User: What surface does this 85-residue minibinder cover on its target, a pyridoxamine 5'-phosphate oxidase N-terminal domain-containing protein?

Target: MSRRDQITMSEDEVLGFLDEERTLVCATQGPRGWPHLMPLWYVVRDGRVWAWTFAKSQKTKNLERDPRATIQVEAGEQYQELRGVMLETEVTLHRDVDAITELGIEIFQRYTPGVDGGALPDEVVAMVRQQASKRVGLEFVERRRATWDHRKLAAGVY

Starting binder: HRIELLKRRFEEFLEQYPDIAEKLKPYYEEFKDVTSIEEFLELLGDALAKTDLSKEERRQFIIFIAELIFAEEEAMEEEDEEEEQ

This is the structural model for those sequences.
Amino acid sequence: MSRRDQITMSEDEVLGFLDEERTLVCATQGPRGWPHLMPLWYVVRDGRVWAWTFAKSQKTKNLERDPRATIQVEAGEQYQELRGVMLETEVTLHRDVDAITELGIEIFQRYTPGVDGGALPDEVVAMVRQQASKRVGLEFVERRRATWDHRKLAAGVY
Amino acid sequence: HRIELLKRRFEEFLEQYPDIAEKLKPYYEEFKDVTSIEEFLELLGDALAKTDLSKEERRQFIIFIAELIFAEEEAMEEEDEEEEQ
Repeated sequence: MSRRDQITMSEDEVLGFLDEERTLVCATQGPRGWPHLMPLWYVVRDGRVWAWTFAKSQKTKNLERDPRATIQVEAGEQYQELRGVMLETEVTLHRDVDAITELGIEIFQRYTPGVDGGALPDEVVAMVRQQASKRVGLEFVERRRATWDHRKLAAGVY
Repeated sequence: HRIELLKRRFEEFLEQYPDIAEKLKPYYEEFKDVTSIEEFLELLGDALAKTDLSKEERRQFIIFIAELIFAEEEAMEEEDEEEEQ
């Protein structure tokens, strides 16, 4: 068993880690060939990462030209506590305002944990829909992953 | 400094809604001490969950939180401007 195999996360560990963390870094191919990196808030739907962003942003223009995005979530400060998930993805862009509104509501609810499970105020739904009209939904379709959880290393490993 | 802008907007909200402000007094020191935007937004959600607000007070507080979150997201997205051709 290689060292990489020792520290690899199971699917349940990946899902738990993504649920614990708040921000991903999204890398797209910029117009001059350099990686373009921007942070995004995200939700997970049926094991798949989703986000939204302004339709006119550079990351959206990059994805219209080349749908590949590498996304990463990581945590930890000490070597033995480092954790991360990197996904190589192809992004499906969603432009239906109703679908983007539902996505925005999910993101809002994730980042506002005190919101009851009941209906949101109509004013909030209207604000989300207004935001959705300026945005695209990002569905990150995974092609390959790399994961690491250094907490699985025995003390003194290298 | 975006965290200080968020705190000022929150202070303005409390001035506008004194009944909510009175009920949120237990959180004042925590809001004062917060130094990151992520922690500030989490604290707003925690306060919403744990404070016994009336139905109308909860509605107003949720609307404020949404306004703040979307303003912060717009600020983050403004940093991702299109490159000139």

Expert: It covers a hydrophobic patch around the target's Trp41, Trp52 and Phe108, bordered by charged residues. Binder helix 4 crosses the patch, helix 3 meets neighbouring loops, and an acidic tail reaches the target's Arg32, Lys59 and Lys61. All structures and outcomes here are computed, not measured.

User: Evaluate the first trial, E38V/E42R/R58K, against the starting design, our incumbent.

Expert: It probably matches the incumbent. Both glutamates give up contacts with the target's Arg22, including a salt bridge, and Lys58 lacks the arginine's hydrogen bond to the target's Gly114 backbone. These links appear dispensable.

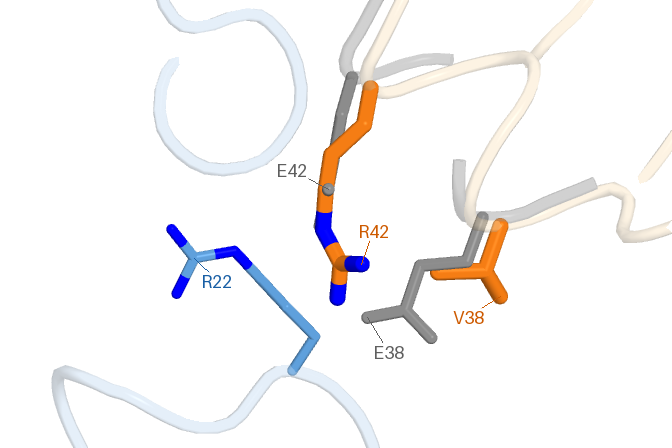
E38V/E42R beside the target's Arg22, with old side chains gray, new ones orange and target residues blue. Throughout, dashed lines are the polar contacts of just the one model drawn; the text goes by what most predictions agree on, which may be fewer bonds.

User: Is the binder worse after R58Y/E82Y/E83S?

Expert: No, predicted binding is about the same. The Gly114 bond goes again, as do the tail's salt bridges to the target's Lys61 and Arg32. A new hydrogen bond from binder Glu84 to target Gln58 may compensate.

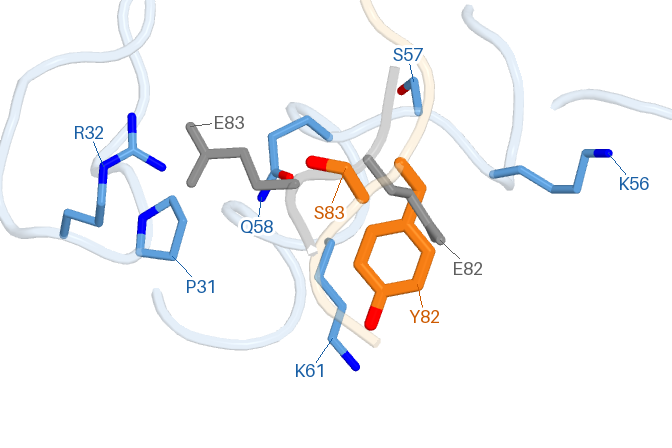
E82Y/E83S near the target's Arg32, Gln58 and Lys61.

User: How does A49V/F70H/E73Y affect the bound state?

Expert: It is predicted to be destabilised. Val49 settles against the target's Gly114, but His70 loses the phenylalanine's packing with target Trp52 and Val128, and neutral Tyr73 cannot keep the salt bridge to target Arg135. No single change can be blamed.

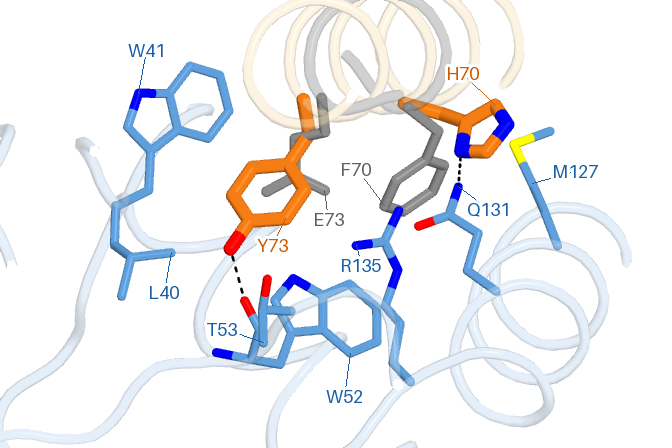
F70H/E73Y among the target's Trp52, Gln131 and Arg135.

User: Does E67Q/F70N disrupt association?

Expert: No, modelled association is essentially unaffected. Gln67 still touches the target's Met127, while Asn70 trades broad hydrophobic packing for a hydrogen bond to target Gln131. The ring at position 70 seems less necessary than its contacts suggest.

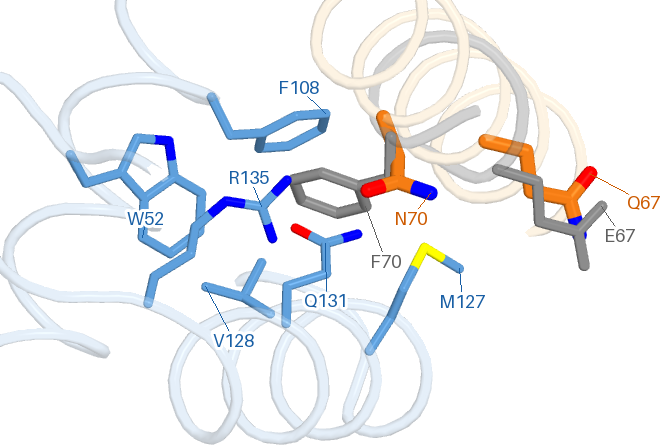
E67Q/F70N near the target's Trp52, Met127 and Gln131.

User: How does E74S/E83F compare with the incumbent?

Expert: It is expected to perform similarly. Short Ser74 loses bonds to the target's Gln131 and Lys134. Phe83 exchanges the salt bridge with target Arg32 for packing against His36 and Gln58, perhaps offsetting the losses.

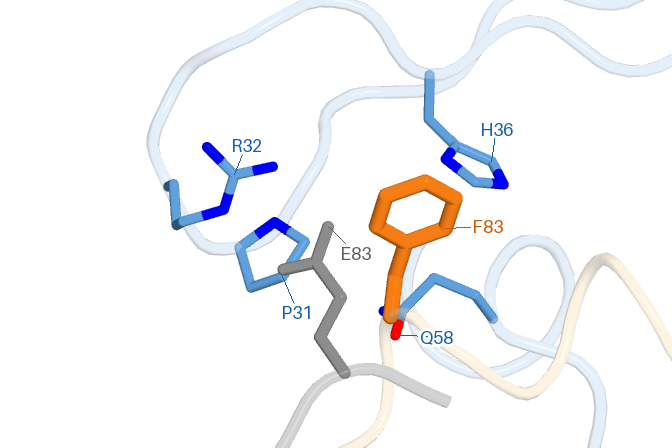
E83F beside the target's Arg32, His36 and Gln58.

User: Does E38D/L41A/L48V make a worse binder?

Expert: Yes, it is predicted to bind worse. Every side chain shortens: Asp38 leaves the target's Arg22, Ala41 leaves its Trp41, and Val48 only grazes its Gly114. Since losing the Arg22 contact is tolerated earlier, the leucines are the likelier cause.

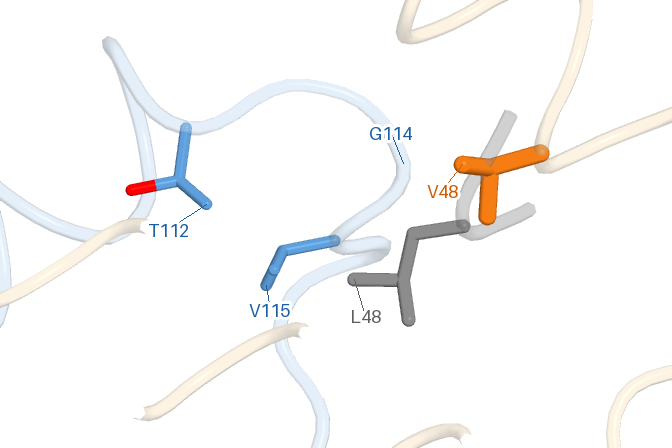
L48V by the target's Thr112, Gly114 and Val115.

User: What is the impact of I63W/E74W/D80E on the bound state?

Expert: The computed complex is destabilised. Trp63 covers more of the target and Glu80 keeps most of the aspartate's contacts, but Trp74 forfeits the bonds to target Gln131 and Lys134. Serine also loses those without an overall penalty, so added bulk may be the problem.

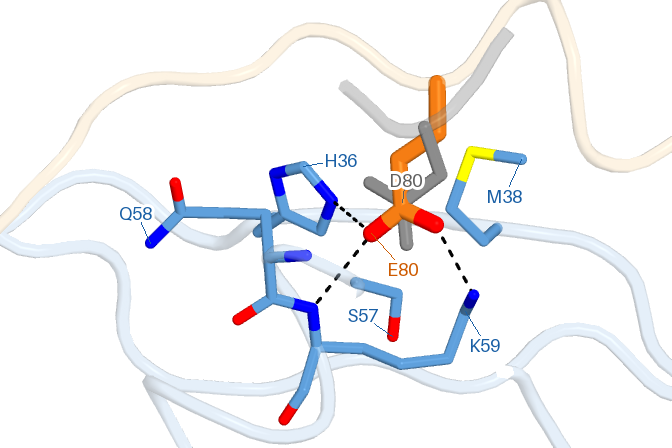
D80E among the target's His36, Gln58 and Lys59.

User: Is association disrupted by G45V/I62V/A66L?

Expert: Yes, severely, according to the prediction. Val45 presses against the target's Tyr111 to Pro113 stretch, Val62 loses target Pro121, and Leu66 puts more volume against the alanine's partners, target Phe108, Val124 and Met127. Contacts elsewhere disappear too, suggesting that crowding shifts the helices.

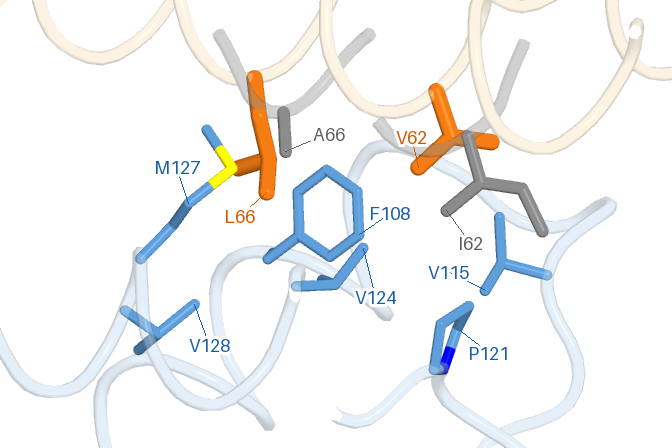
I62V/A66L facing the target's Phe108, Pro121, Val124 and Met127.

User: Evaluate E38N/E67D against the incumbent.

Expert: The prediction is a tie. Asn38 adds hydrogen bonds to the target's Thr23 and Trp41, while shorter Asp67 nearly leaves its Met127. The effects may cancel, or both may be small.

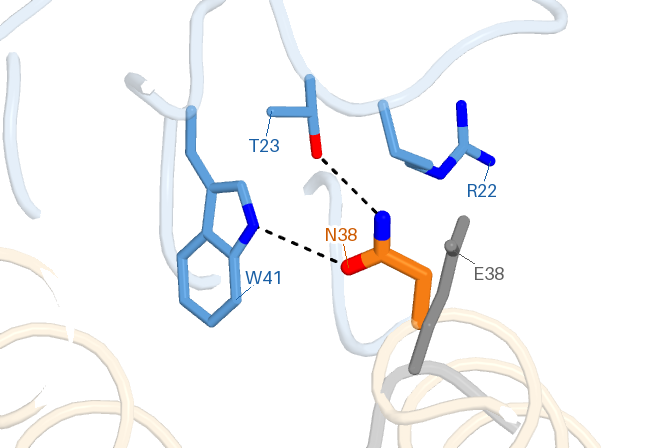
E38N beside the target's Arg22, Thr23 and Trp41.

User: Is binding worse with I63H/E67M/F70W?

Expert: Yes, predicted binding is weaker. His63 and Met67 touch the target's Met127, while Trp70 leaves it and reaches Phe108. Binder Glu74 loses its hydrogen bond to target Gln131, possibly because the larger ring disturbs the fit.

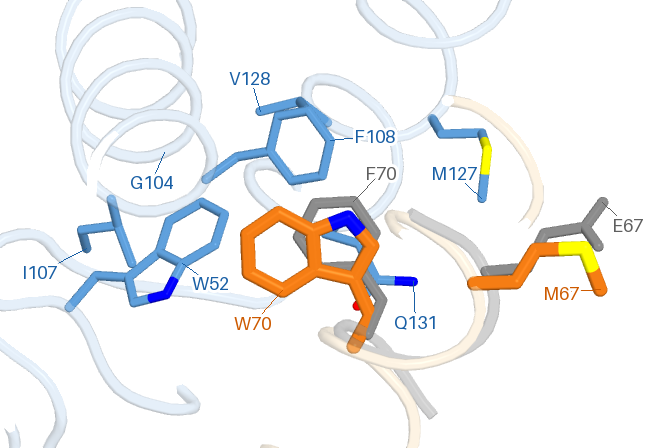
E67M/F70W near the target's Trp52, Phe108 and Met127.

User: How would you characterise the bound state after L48I/R59Q?

Expert: It is modelled as less stable. Ile48 keeps the leucine's partners, but neutral Gln59 loses the salt bridge to the target's Glu123. That is a plausible cause, although isoleucine's different branching could also matter.

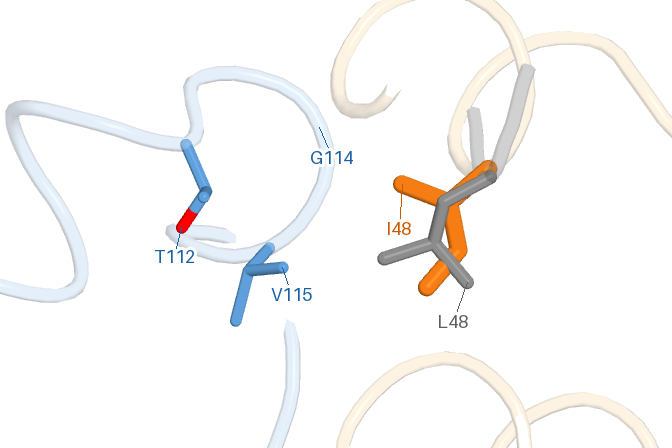
L48I beside the target's Gly114 and Val115.

User: Does E77P/E79G/D80G disrupt association?

Expert: No, computed association is about the same. Position 79 has little contact to lose, but Pro77 and Gly80 abandon a polar network with the target's His36, Thr53, Gln58 and Lys59. The contacts do not explain this tolerance.

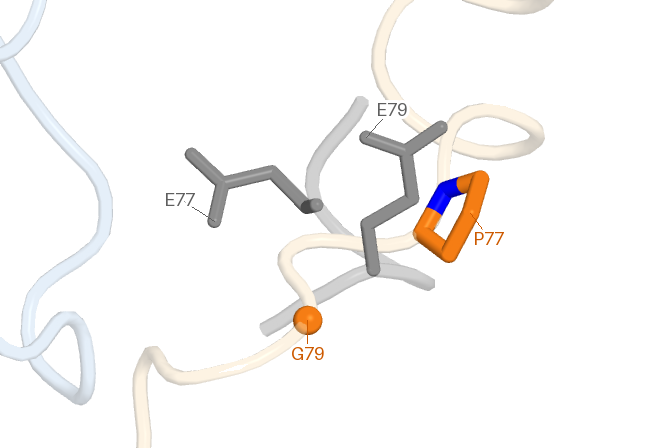
E77P/E79G, with the old binder laid onto the new pose.

User: How does G45A/E67Q measure up?

Expert: It probably matches the incumbent. Ala45 rests its methyl group on the target's Pro113, and Gln67 stays against its Met127. There seems to be room for a small addition at 45, and little need for charge at 67.

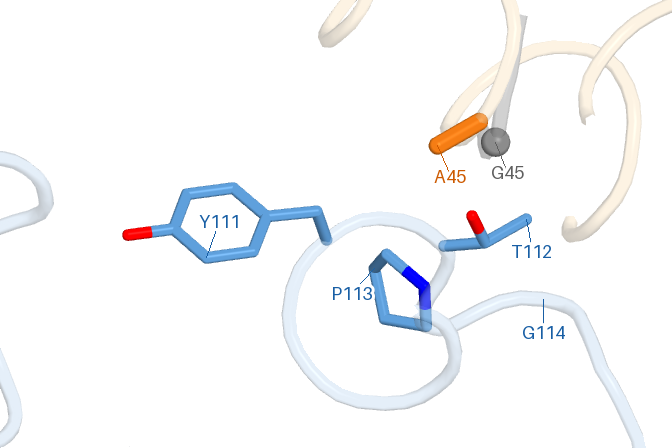
G45A by the target's Tyr111, Thr112, Pro113 and Gly114.

User: Is the binder worse after E42A/E74D?

Expert: No, it is predicted to bind better and becomes the incumbent. Ala42 drops the salt bridge to the target's Arg22. Asp74 loses the bond to target Gln131 but pairs with both Lys134 and Arg135, while binder Glu73 releases Arg135. The shorter acid may suit this basic corner, though neither change is tested alone.

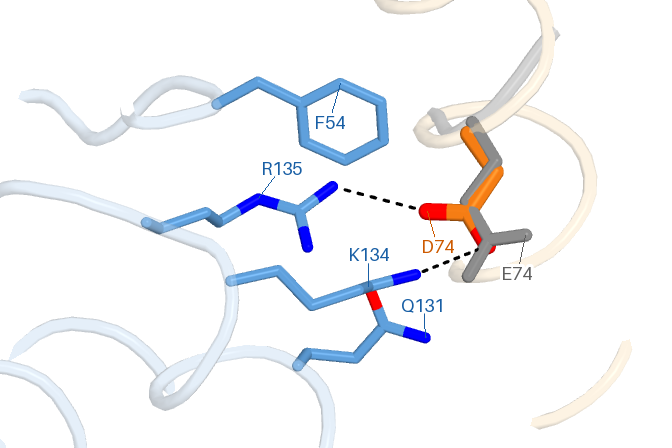
E74D among the target's Phe54, Gln131, Lys134 and Arg135.

User: What does adding I69F/D74N/E84Q do to the bound state?

Expert: It is predicted to be stabilised, so these changes are kept. Phe69 retains the target's Trp41 and Phe108 and adds Ile107 and Tyr111, plausibly filling the hydrophobic patch better. Asn74 swaps salt bridges for hydrogen bonds to target Gln131 and Arg135, while position 84 still makes no lasting contact. Their contributions cannot be separated.

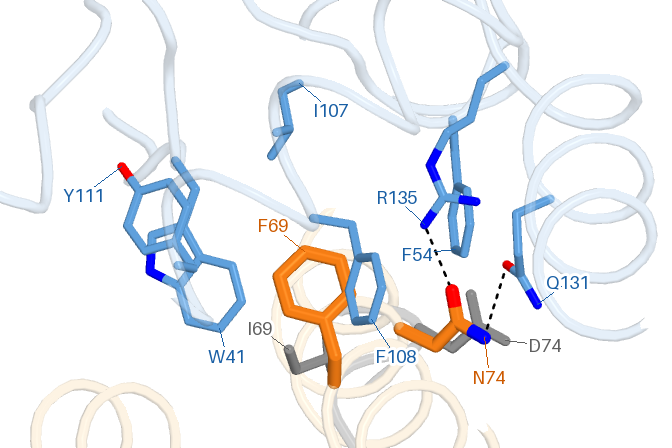
I69F/D74N among the target's Trp41, Phe108, Tyr111, Gln131 and Arg135.

User: Which design is best overall?

Expert: The one carrying E42A/I69F/E74N/E84Q, predicted to bind far better than the start, with a confidently modelled interface.

Final binder: HRIELLKRRFEEFLEQYPDIAEKLKPYYEEFKDVTSIEEFLALLGDALAKTDLSKEERRQFIIFIAELFFAEENAMEEEDEEEQQ

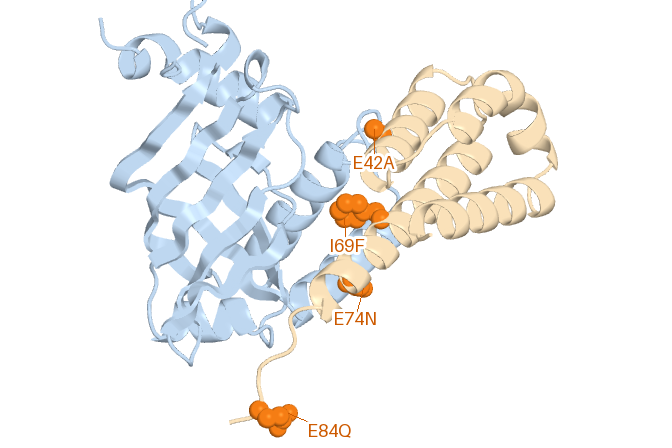
The final complex, with the target pale blue, the binder pale orange and changed side chains as orange spheres.

User: What does this target want from a binder?

Expert: The predictions favor a snug hydrophobic centre: aromatic Phe69 against the target's Trp41, Phe108 and Tyr111, supported by binder Leu41, Leu48 and Ile62, with small residues at 45 and 66. Around it, they favor Arg59 opposite target Glu123, and acidic Glu73 plus a short polar residue at 74 near target Arg135. Binder positions 38, 42 and 67 and the tail appear more forgiving.

Because changes come in groups, the cautions are inferences: avoid bulk at 45 and 66, large rings at 63 and 74, tryptophan at 70, trimming the leucines, and removing the charges at 59 and 73.